Nanobody variants against an Agreia KaiB domain-containing protein

The target is a KaiB domain-containing protein from Agreia, and the sequence used may cover just one domain.

Target sequence: MTETSTPRSAELTLLVAGESSATRSARATLDTLIGDGLAEASHVRVIDILQQPDYALRYRVYFTPSLIVETSTATTTIVGDLHELDEVRSLLAAA

Starting nanobody (VHH): QVQLQESGGGLVQPGGSLRLSCAASGFTFSDAPMSWVRQAPGEGREWVSSIDPDGDRRFYAKSVKGRFTIARDNVKNTLYLLMDSLKSDDTAVYYCAKHAFADFFRYASWGQGTQVTVSS

Predicted complex (target, then binder):
Amino acid sequence: MTETSTPRSAELTLLVAGESSATRSARATLDTLIGDGLAEASHVRVIDILQQPDYALRYRVYFTPSLIVETSTATTTIVGDLHELDEVRSLLAAA
Amino acid sequence: QVQLQESGGGLVQPGGSLRLSCAASGFTFSDAPMSWVRQAPGEGREWVSSIDPDGDRRFYAKSVKGRFTIARDNVKNTLYLLMDSLKSDDTAVYYCAKHAFADFFRYASWGQGTQVTVSS
């Protein structure tokens, strides 16, 4: 029996702690990635750890904003405001 | 009182190496994520590298990735930055920083800094 795995877009979780200019920048980067086809909106979520603190423990979040990129082969954490689009694009293109 | 004291800076030629240290006291160092931040003359502060409390995950700015290594010794309460392949653009005062809560861009405490100068 051959298991057919459909290659999935990366699962993207942005962890934030309230609003800040860094959080707005990170959200804008996610919007750009979706518009460019590197991420699917249905696989992107934003979680505020002030409202859902269990996610901070689950993802071992010590810095916000943080983007957790989950692919079939790896989980990668990118910290900061995500202004370095090339790094994020490269990670997603390799997925 | 949180105290952070950087050392190990100096004058080095391009391609050279330096090891910065930061002695920490006044808080539980092993519980705290830590960062190195630098400031070149006439410029704002630039994040360089960060490390989780247990040292497991390490994060680097694109400009230093592959050349710098952040490390910590939770027994000695010391943060390190190992800098290789130094370039003139690395010239700056380097600060050891403790974050305010989990905010990547909000620093609660930092030391007086240590000067790194890269010149031929």
């Amino acid at each position: 029996m051959t298991e057919t795995s459909t290659p999935r877009s990366a699962e993207l979780t942005l962890l934030v702690a309230g609003e800040s200019s860094a959080t707005r920048s990170a959200r804008a980067t996610l919007d750009t990635l979706i518009g460019d086809g590197l991420a699917e909106a249905s696989h992107v979520r934003v979680i505020d750890i002030l409202q859902q603190p269990d996610y901070a423990l689950r993802y071992r979040v010590y810095f916000t904003p943080s983007l957790i990129v989950e692919t079939s082969t790896a989980t990668t954490t990118i910290v900061g405001d995500l202004h370095e689009l090339d790094e994020v694009r490269s990670l997603l293109a390799a997925a | 009182q949180v105290q952070l004291q950087e050392s190990g800076g100096g004058l080095v030629q391009p391609g050279g190496s330096l090891r910065l240290s930061c002695a920490a006291s006044g808080f539980t160092f092993s519980d705290a994520p830590m960062s190195w931040v630098r400031q070149a003359p006439g410029e704002g502060r630039e994040w360089v590298s960060s490390i989780d409390p247990d040292g497991d995950r390490r994060f680097y700015a694109k400009s230093v990735k592959g050349r710098f290594t952040i490390a910590r010794d939770n027994v000695k309460n010391t943060l390190y930055l190992l800098m290789d392949s130094l370039k003139s653009d690395d010239t700056a005062v380097y600060y050891c920083a403790k974050h305010a809560f989990a905010d990547f861009f909000r620093y609660a405490s930092w030391g007086q800094g240590t000067q790194v100068t890269v010149s031929s």

The site centres on a target loop carrying R60, Y62, F63 and T64. It extends to strand residues T77 and V79, loop residues G80 and D81, and helical residues including A22 and E87. The nanobody meets it with all three CDRs and part of its framework. All structures and binding outcomes here are computed predictions, with no affinity measurements behind them. Each step makes one or more replacements in the parent sequence, the best nanobody so far, and is compared with it.

The first step is A102F in CDR3, where the alanine's backbone hydrogen-bonds to target T64. The modelled interface improves, and F102 enters the parent sequence. The backbone bonding survives, while the new ring lies against target I49, V61 and Y62. It probably covers a hydrophobic patch that a methyl group cannot reach.

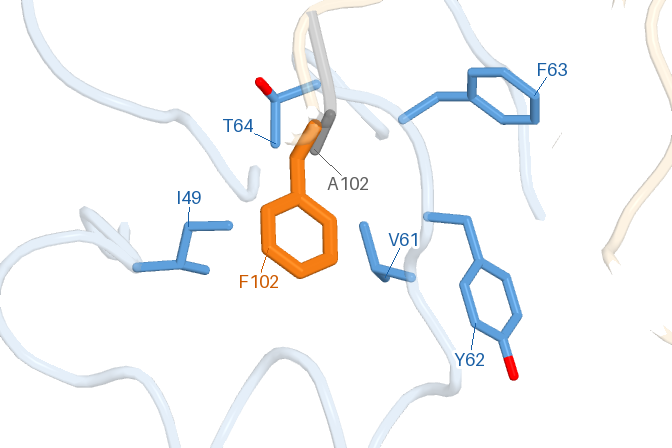
A102F beside target I49, V61, Y62 and T64, with the old side chain gray, the new one orange and target residues blue. Only one of the repeated predictions is pictured each time, with dashes for its possible hydrogen bonds; the text goes by what most predictions agree on, which may be fewer bonds.

F105S replaces a CDR3 phenylalanine that rests on target A22, P65, G80 and D81. It is predicted to weaken binding, so F105 stays. Serine only grazes target T64, and a new contact between binder K62 and target E84 does not compensate. The small polar side chain likely leaves the ring's former surface uncovered.

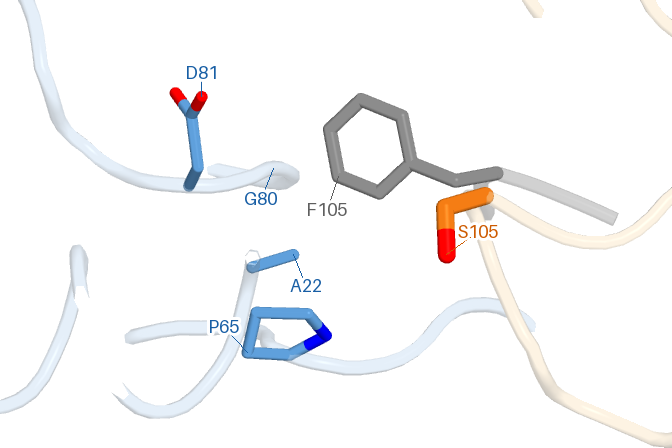
F105S with target A22, P65, G80 and D81.

In CDR1, P33V replaces a proline nestled against target Y62 and F63. The predicted loss is large, and the parent sequence is unchanged. The variant cannot be placed on the target with confidence, so there are no contacts to interpret. Proline may both shape the loop and offer a compact surface to the aromatic rings.

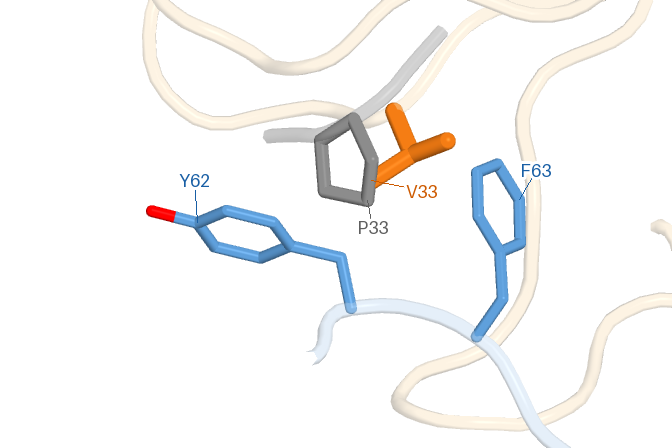
P33V with target Y62 and F63.

The next step pairs P53E in CDR2 with D103P in CDR3. Binder P53 lies against target Y62, while D103 has only a glancing contact with target T64. The pair is predicted to diminish binding sharply and is dropped. No reliable bound arrangement emerges. A charge beside the aromatic ring or a proline constraining CDR3 could each do harm, and their effects cannot be separated.

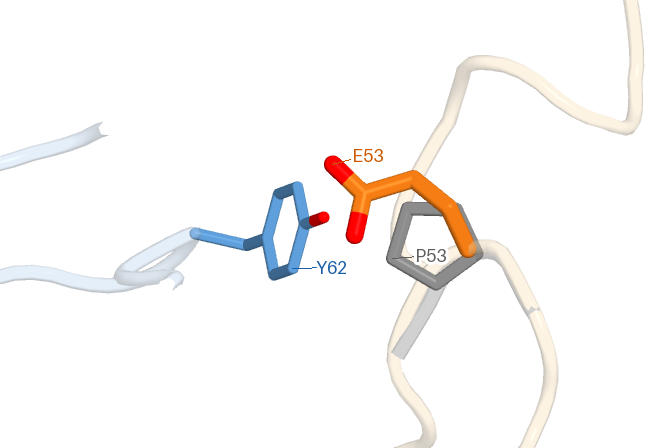
P53E near target Y62, with the variant laid onto the parent's pose.

F105Y adds a hydroxyl to the ring that contacts target A22, P65, G80 and D81. This is predicted to strengthen binding, and Y105 is carried forward. Tyrosine keeps the packing on A22, G80 and D81, though not P65, and hydrogen-bonds to both the backbone and side chain of D81. The gain plausibly comes from adding a polar group at an acidic edge while retaining the ring.

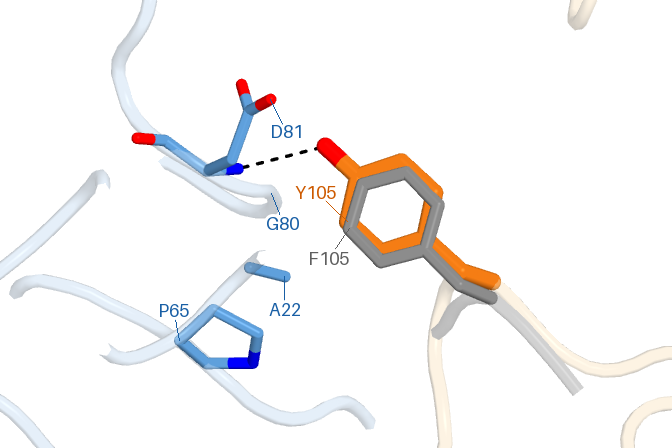
F105Y with target A22, P65, G80 and D81.

R57Q changes a CDR2 arginine that hydrogen-bonds to target T77 and the backbone of target R60, while lying against the similarly charged R60 side chain. Predicted binding is about the same, and R57 stays. Glutamine preserves the hydrogen bonds but gives up the packing along with the charge. Relief of repulsion may offset the lost contact.

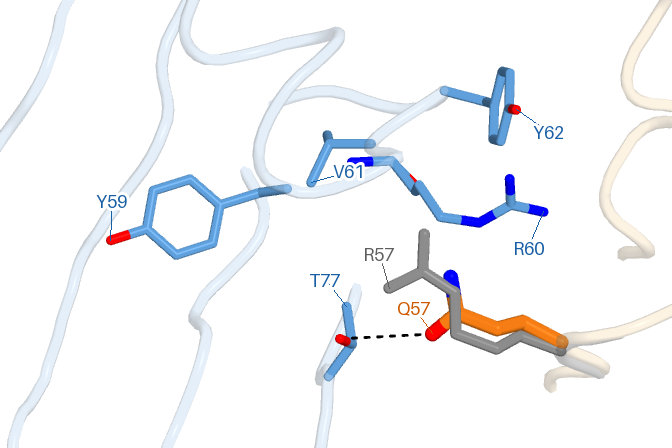
R57Q with target Y59, R60, V61, Y62 and T77.

P53F puts an aromatic ring in place of the proline touching target Y62. The modelled interface deteriorates greatly, so the proline is kept. Phenylalanine still reaches Y62, but binder P33 loses its own contact with that residue, and binder F102 loses target V61. The larger side chain seems to disturb its neighbours' fit.

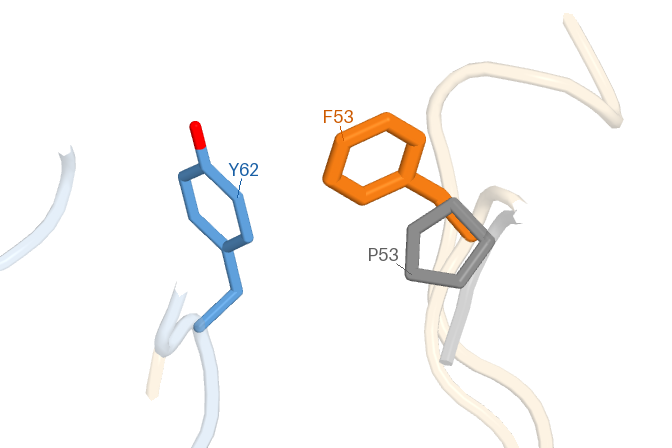
P53F with target Y62.

Y105N replaces the tyrosine that covers target A22, G80 and D81 and hydrogen-bonds to D81. The result is a large predicted loss, and Y105 remains. Asparagine makes only faint contact with A22. Although it can form hydrogen bonds, it probably lacks the reach and flat surface needed here.

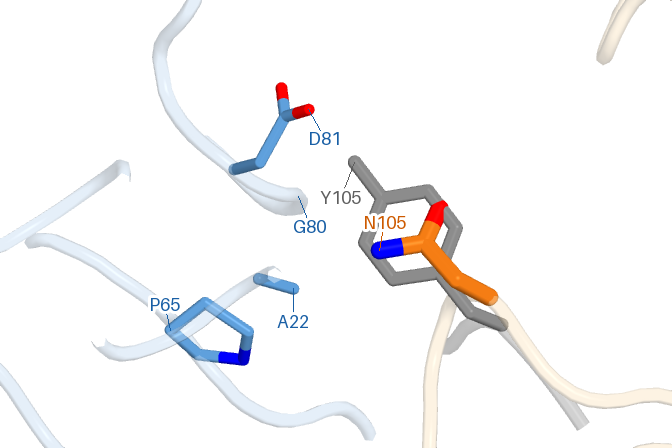
Y105N with target A22, P65, G80 and D81.

At the base of CDR3, H99I replaces a histidine that leans on target F63. It is predicted to diminish binding and is not kept. Isoleucine still touches F63, and binder K62 gains packing and a salt bridge with target E84, but binder Y105 loses its packing and side-chain hydrogen bond with target D81. The cost may be indirect, through a shift in how CDR3 sits.

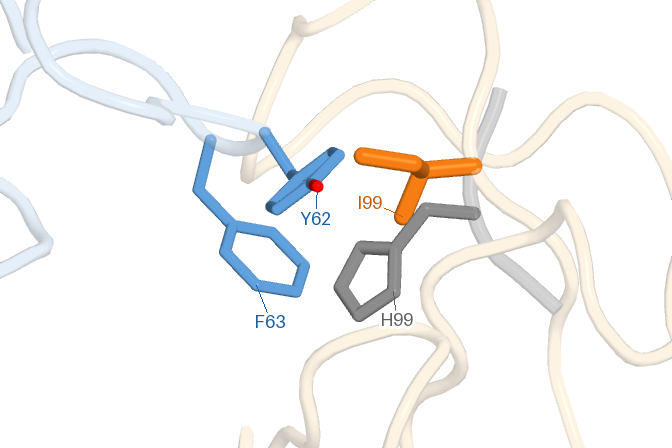
H99I with target Y62 and F63.

F101G and F104L come together in CDR3. Binder F101 scarcely meets target L50, whereas F104 contacts target F63, V79 and G80 and forms a backbone hydrogen bond with T64. The modelled interface improves greatly, and both replacements join the parent sequence. G101 only brushes target Y62, and L104 retains F63, V79 and the backbone bond.

Elsewhere, binder K62 gains contact with target E84. Binder F102 gains packing on target T64 but loses target V61 and part of its hydrogen bonding to T64, and binder Y105 loses its bond to the target D81 side chain. These mixed changes do not readily explain so large a gain. A less bulky loop may settle more easily, but neither replacement can be credited alone.

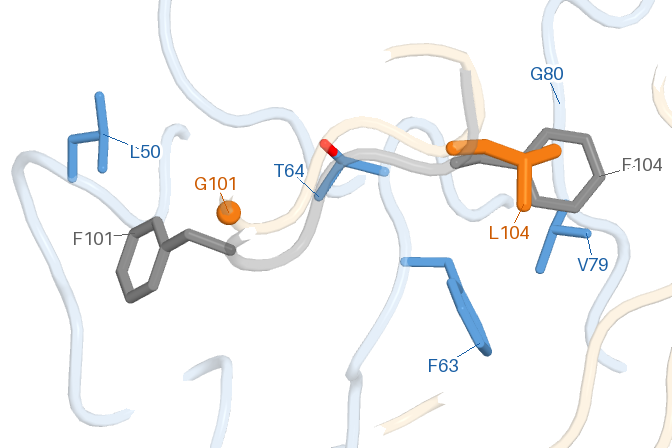
F104L and F101G with target L50, F63, T64, V79 and G80.

Another paired step combines F102G with Y105F. Binder F102 now touches target I49, A56, Y62 and T64, while Y105 covers target A22, G80 and D81 and bonds to the D81 backbone. Together the replacements are predicted to weaken binding severely, and neither is adopted. The variant has no trustworthy placement on the target. Since phenylalanine at 105 supports an interface in earlier variants, removal of the ring at 102 is the likelier main cause, though this step does not isolate it.

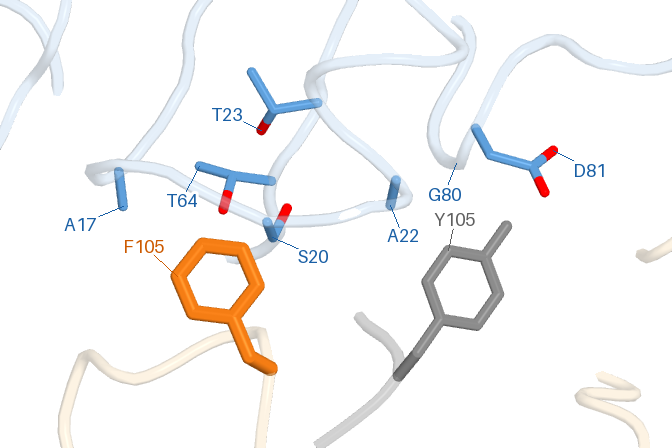
Y105F near target A17, S20, A22, G80 and D81, with the variant laid onto the parent's pose.

G101I adds a branched side chain where glycine just skims target Y62. A predicted loss follows, and G101 stays. Isoleucine finds no lasting target contact, although binder F102 regains target V61. The contacts offer little explanation, but glycine may allow a loop conformation that isoleucine resists.

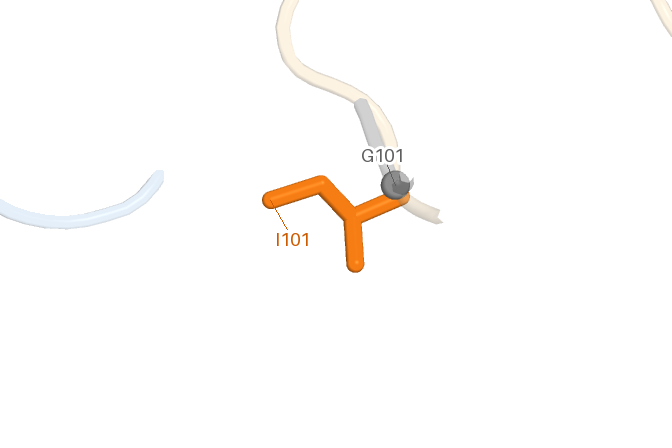
G101I, with no target residue close enough to be drawn.

L104I moves the branch point of a side chain that sits on target F63 and V79, at a position whose backbone bonds to target T64. The modelled interface holds steady, and the parent sequence keeps leucine. Isoleucine makes the same contacts, suggesting that this hydrophobic patch accepts either shape.

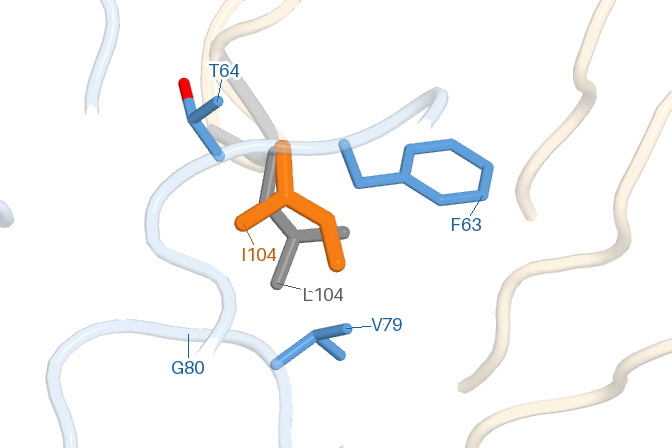
L104I with target F63, T64, V79 and G80.

Y105L substitutes an aliphatic side chain for the ring lying across target A22, G80 and D81. The modelled interface deteriorates sharply, and tyrosine is retained. Leucine holds no consistent contact with the target. Taken with serine and asparagine, this suggests that the position needs an aromatic ring, with neither polarity nor hydrophobicity sufficient alone.

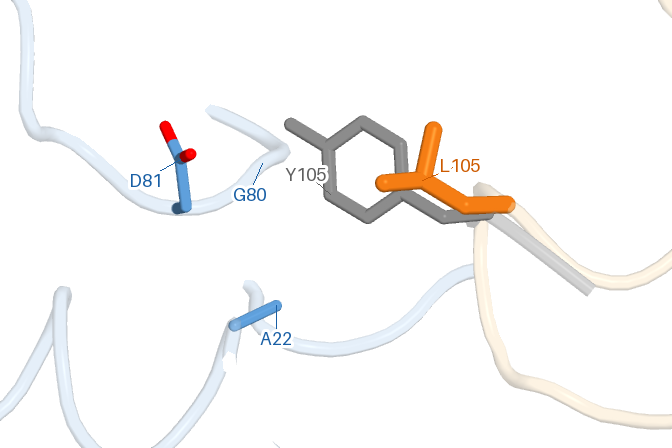
Y105L with target A22, G80 and D81.

In CDR2, I51L alters a residue in marginal contact with target F63. Predicted binding is essentially unchanged, and I51 stays. Leucine is just as peripheral, while the positive charges of binder R57 and target R60 draw close again. A conservative change probably matters little at a position so weakly engaged.

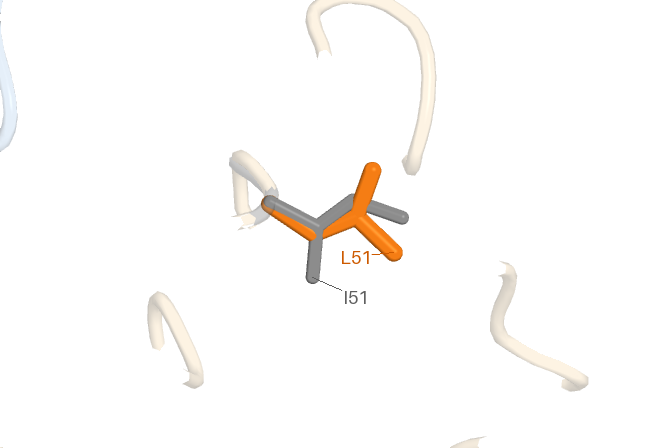
I51L, with no target residue near enough to show.

P53Y and F59W change CDR2 together. Binder P53 contacts target Y62, and binder F59 spans target F63, T77 and V79. The predicted loss is large, and both replacements are set aside. The new rings keep those partners, tryptophan adds a hydrogen bond to the T77 backbone, and binder R57 approaches the like charge of target R60. These contacts do not account for the size of the loss. The P53F result points to bulk at 53, but tryptophan may also contribute.

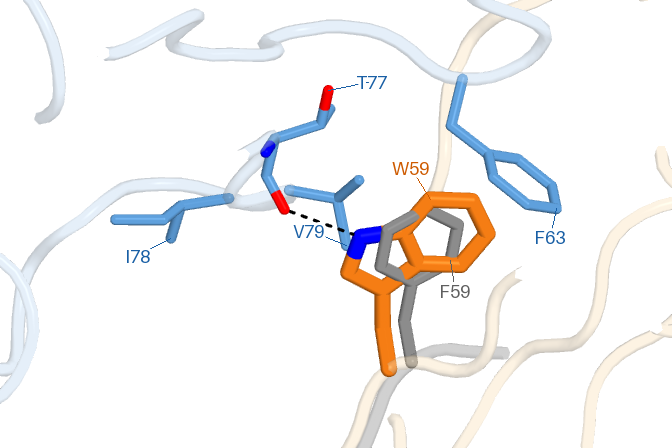
F59W with target F63, T77, I78 and V79.

D54G removes a CDR2 aspartate that forms a salt bridge with target R60. There is no clear predicted gain or loss, so D54 remains. Glycine has no stable target contact, while binder R57 gains a hydrogen bond to the backbone of target Y59 and lies near the R60 charge. The bridge may be dispensable because binder D56 also pairs with R60.

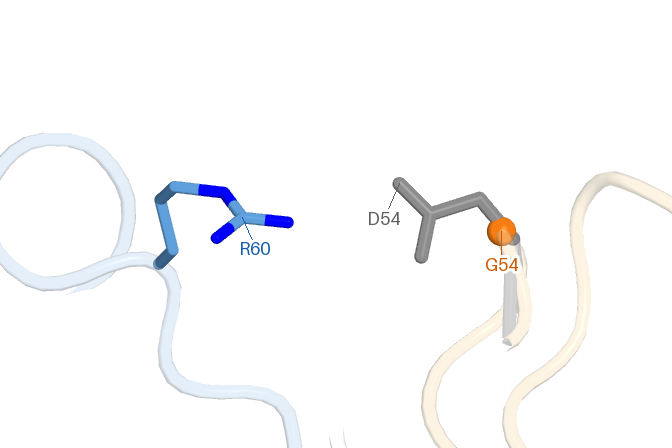
D54G with target R60.

The best design of the series carries F101G, A102F, F104L and F105Y. It shows a large predicted gain over the start, and its interface is modelled with confidence.

Final sequence: QVQLQESGGGLVQPGGSLRLSCAASGFTFSDAPMSWVRQAPGEGREWVSSIDPDGDRRFYAKSVKGRFTIARDNVKNTLYLLMDSLKSDDTAVYYCAKHAGFDLYRYASWGQGTQVTVSS

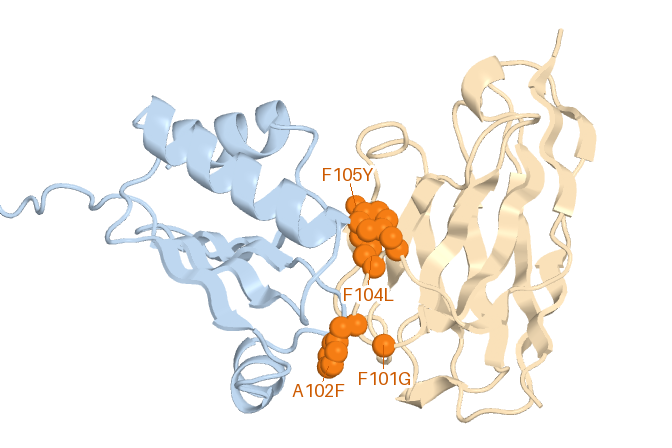
The final complex, with the target pale blue, the binder pale orange and side chains that differ from the start as orange spheres.

The predictions favor a binder that covers target Y62, F63 and V79 with closely fitting side chains and pairs its CDR3 backbone with target T64. In CDR3, they favor phenylalanine at 102 reaching toward target I49, leucine or isoleucine at 104, and glycine over isoleucine at 101. Position 105 does best with an aromatic ring, preferably tyrosine, which can also hydrogen-bond to target D81. Binder P33, P53 and H99 are preferred over the alternatives tried against the target's aromatic loop.

Binder W47 and F59 supply further packing on target V79, and binder D56 and K65 pair with target R60 and E87 respectively, though none of these is tested alone. Binder positions 51, 54 and 57 tolerate the replacements tried. The predictions argue against non-aromatic residues at 105, valine at 33, bulky residues at 53 and, less directly, removing the ring at 102.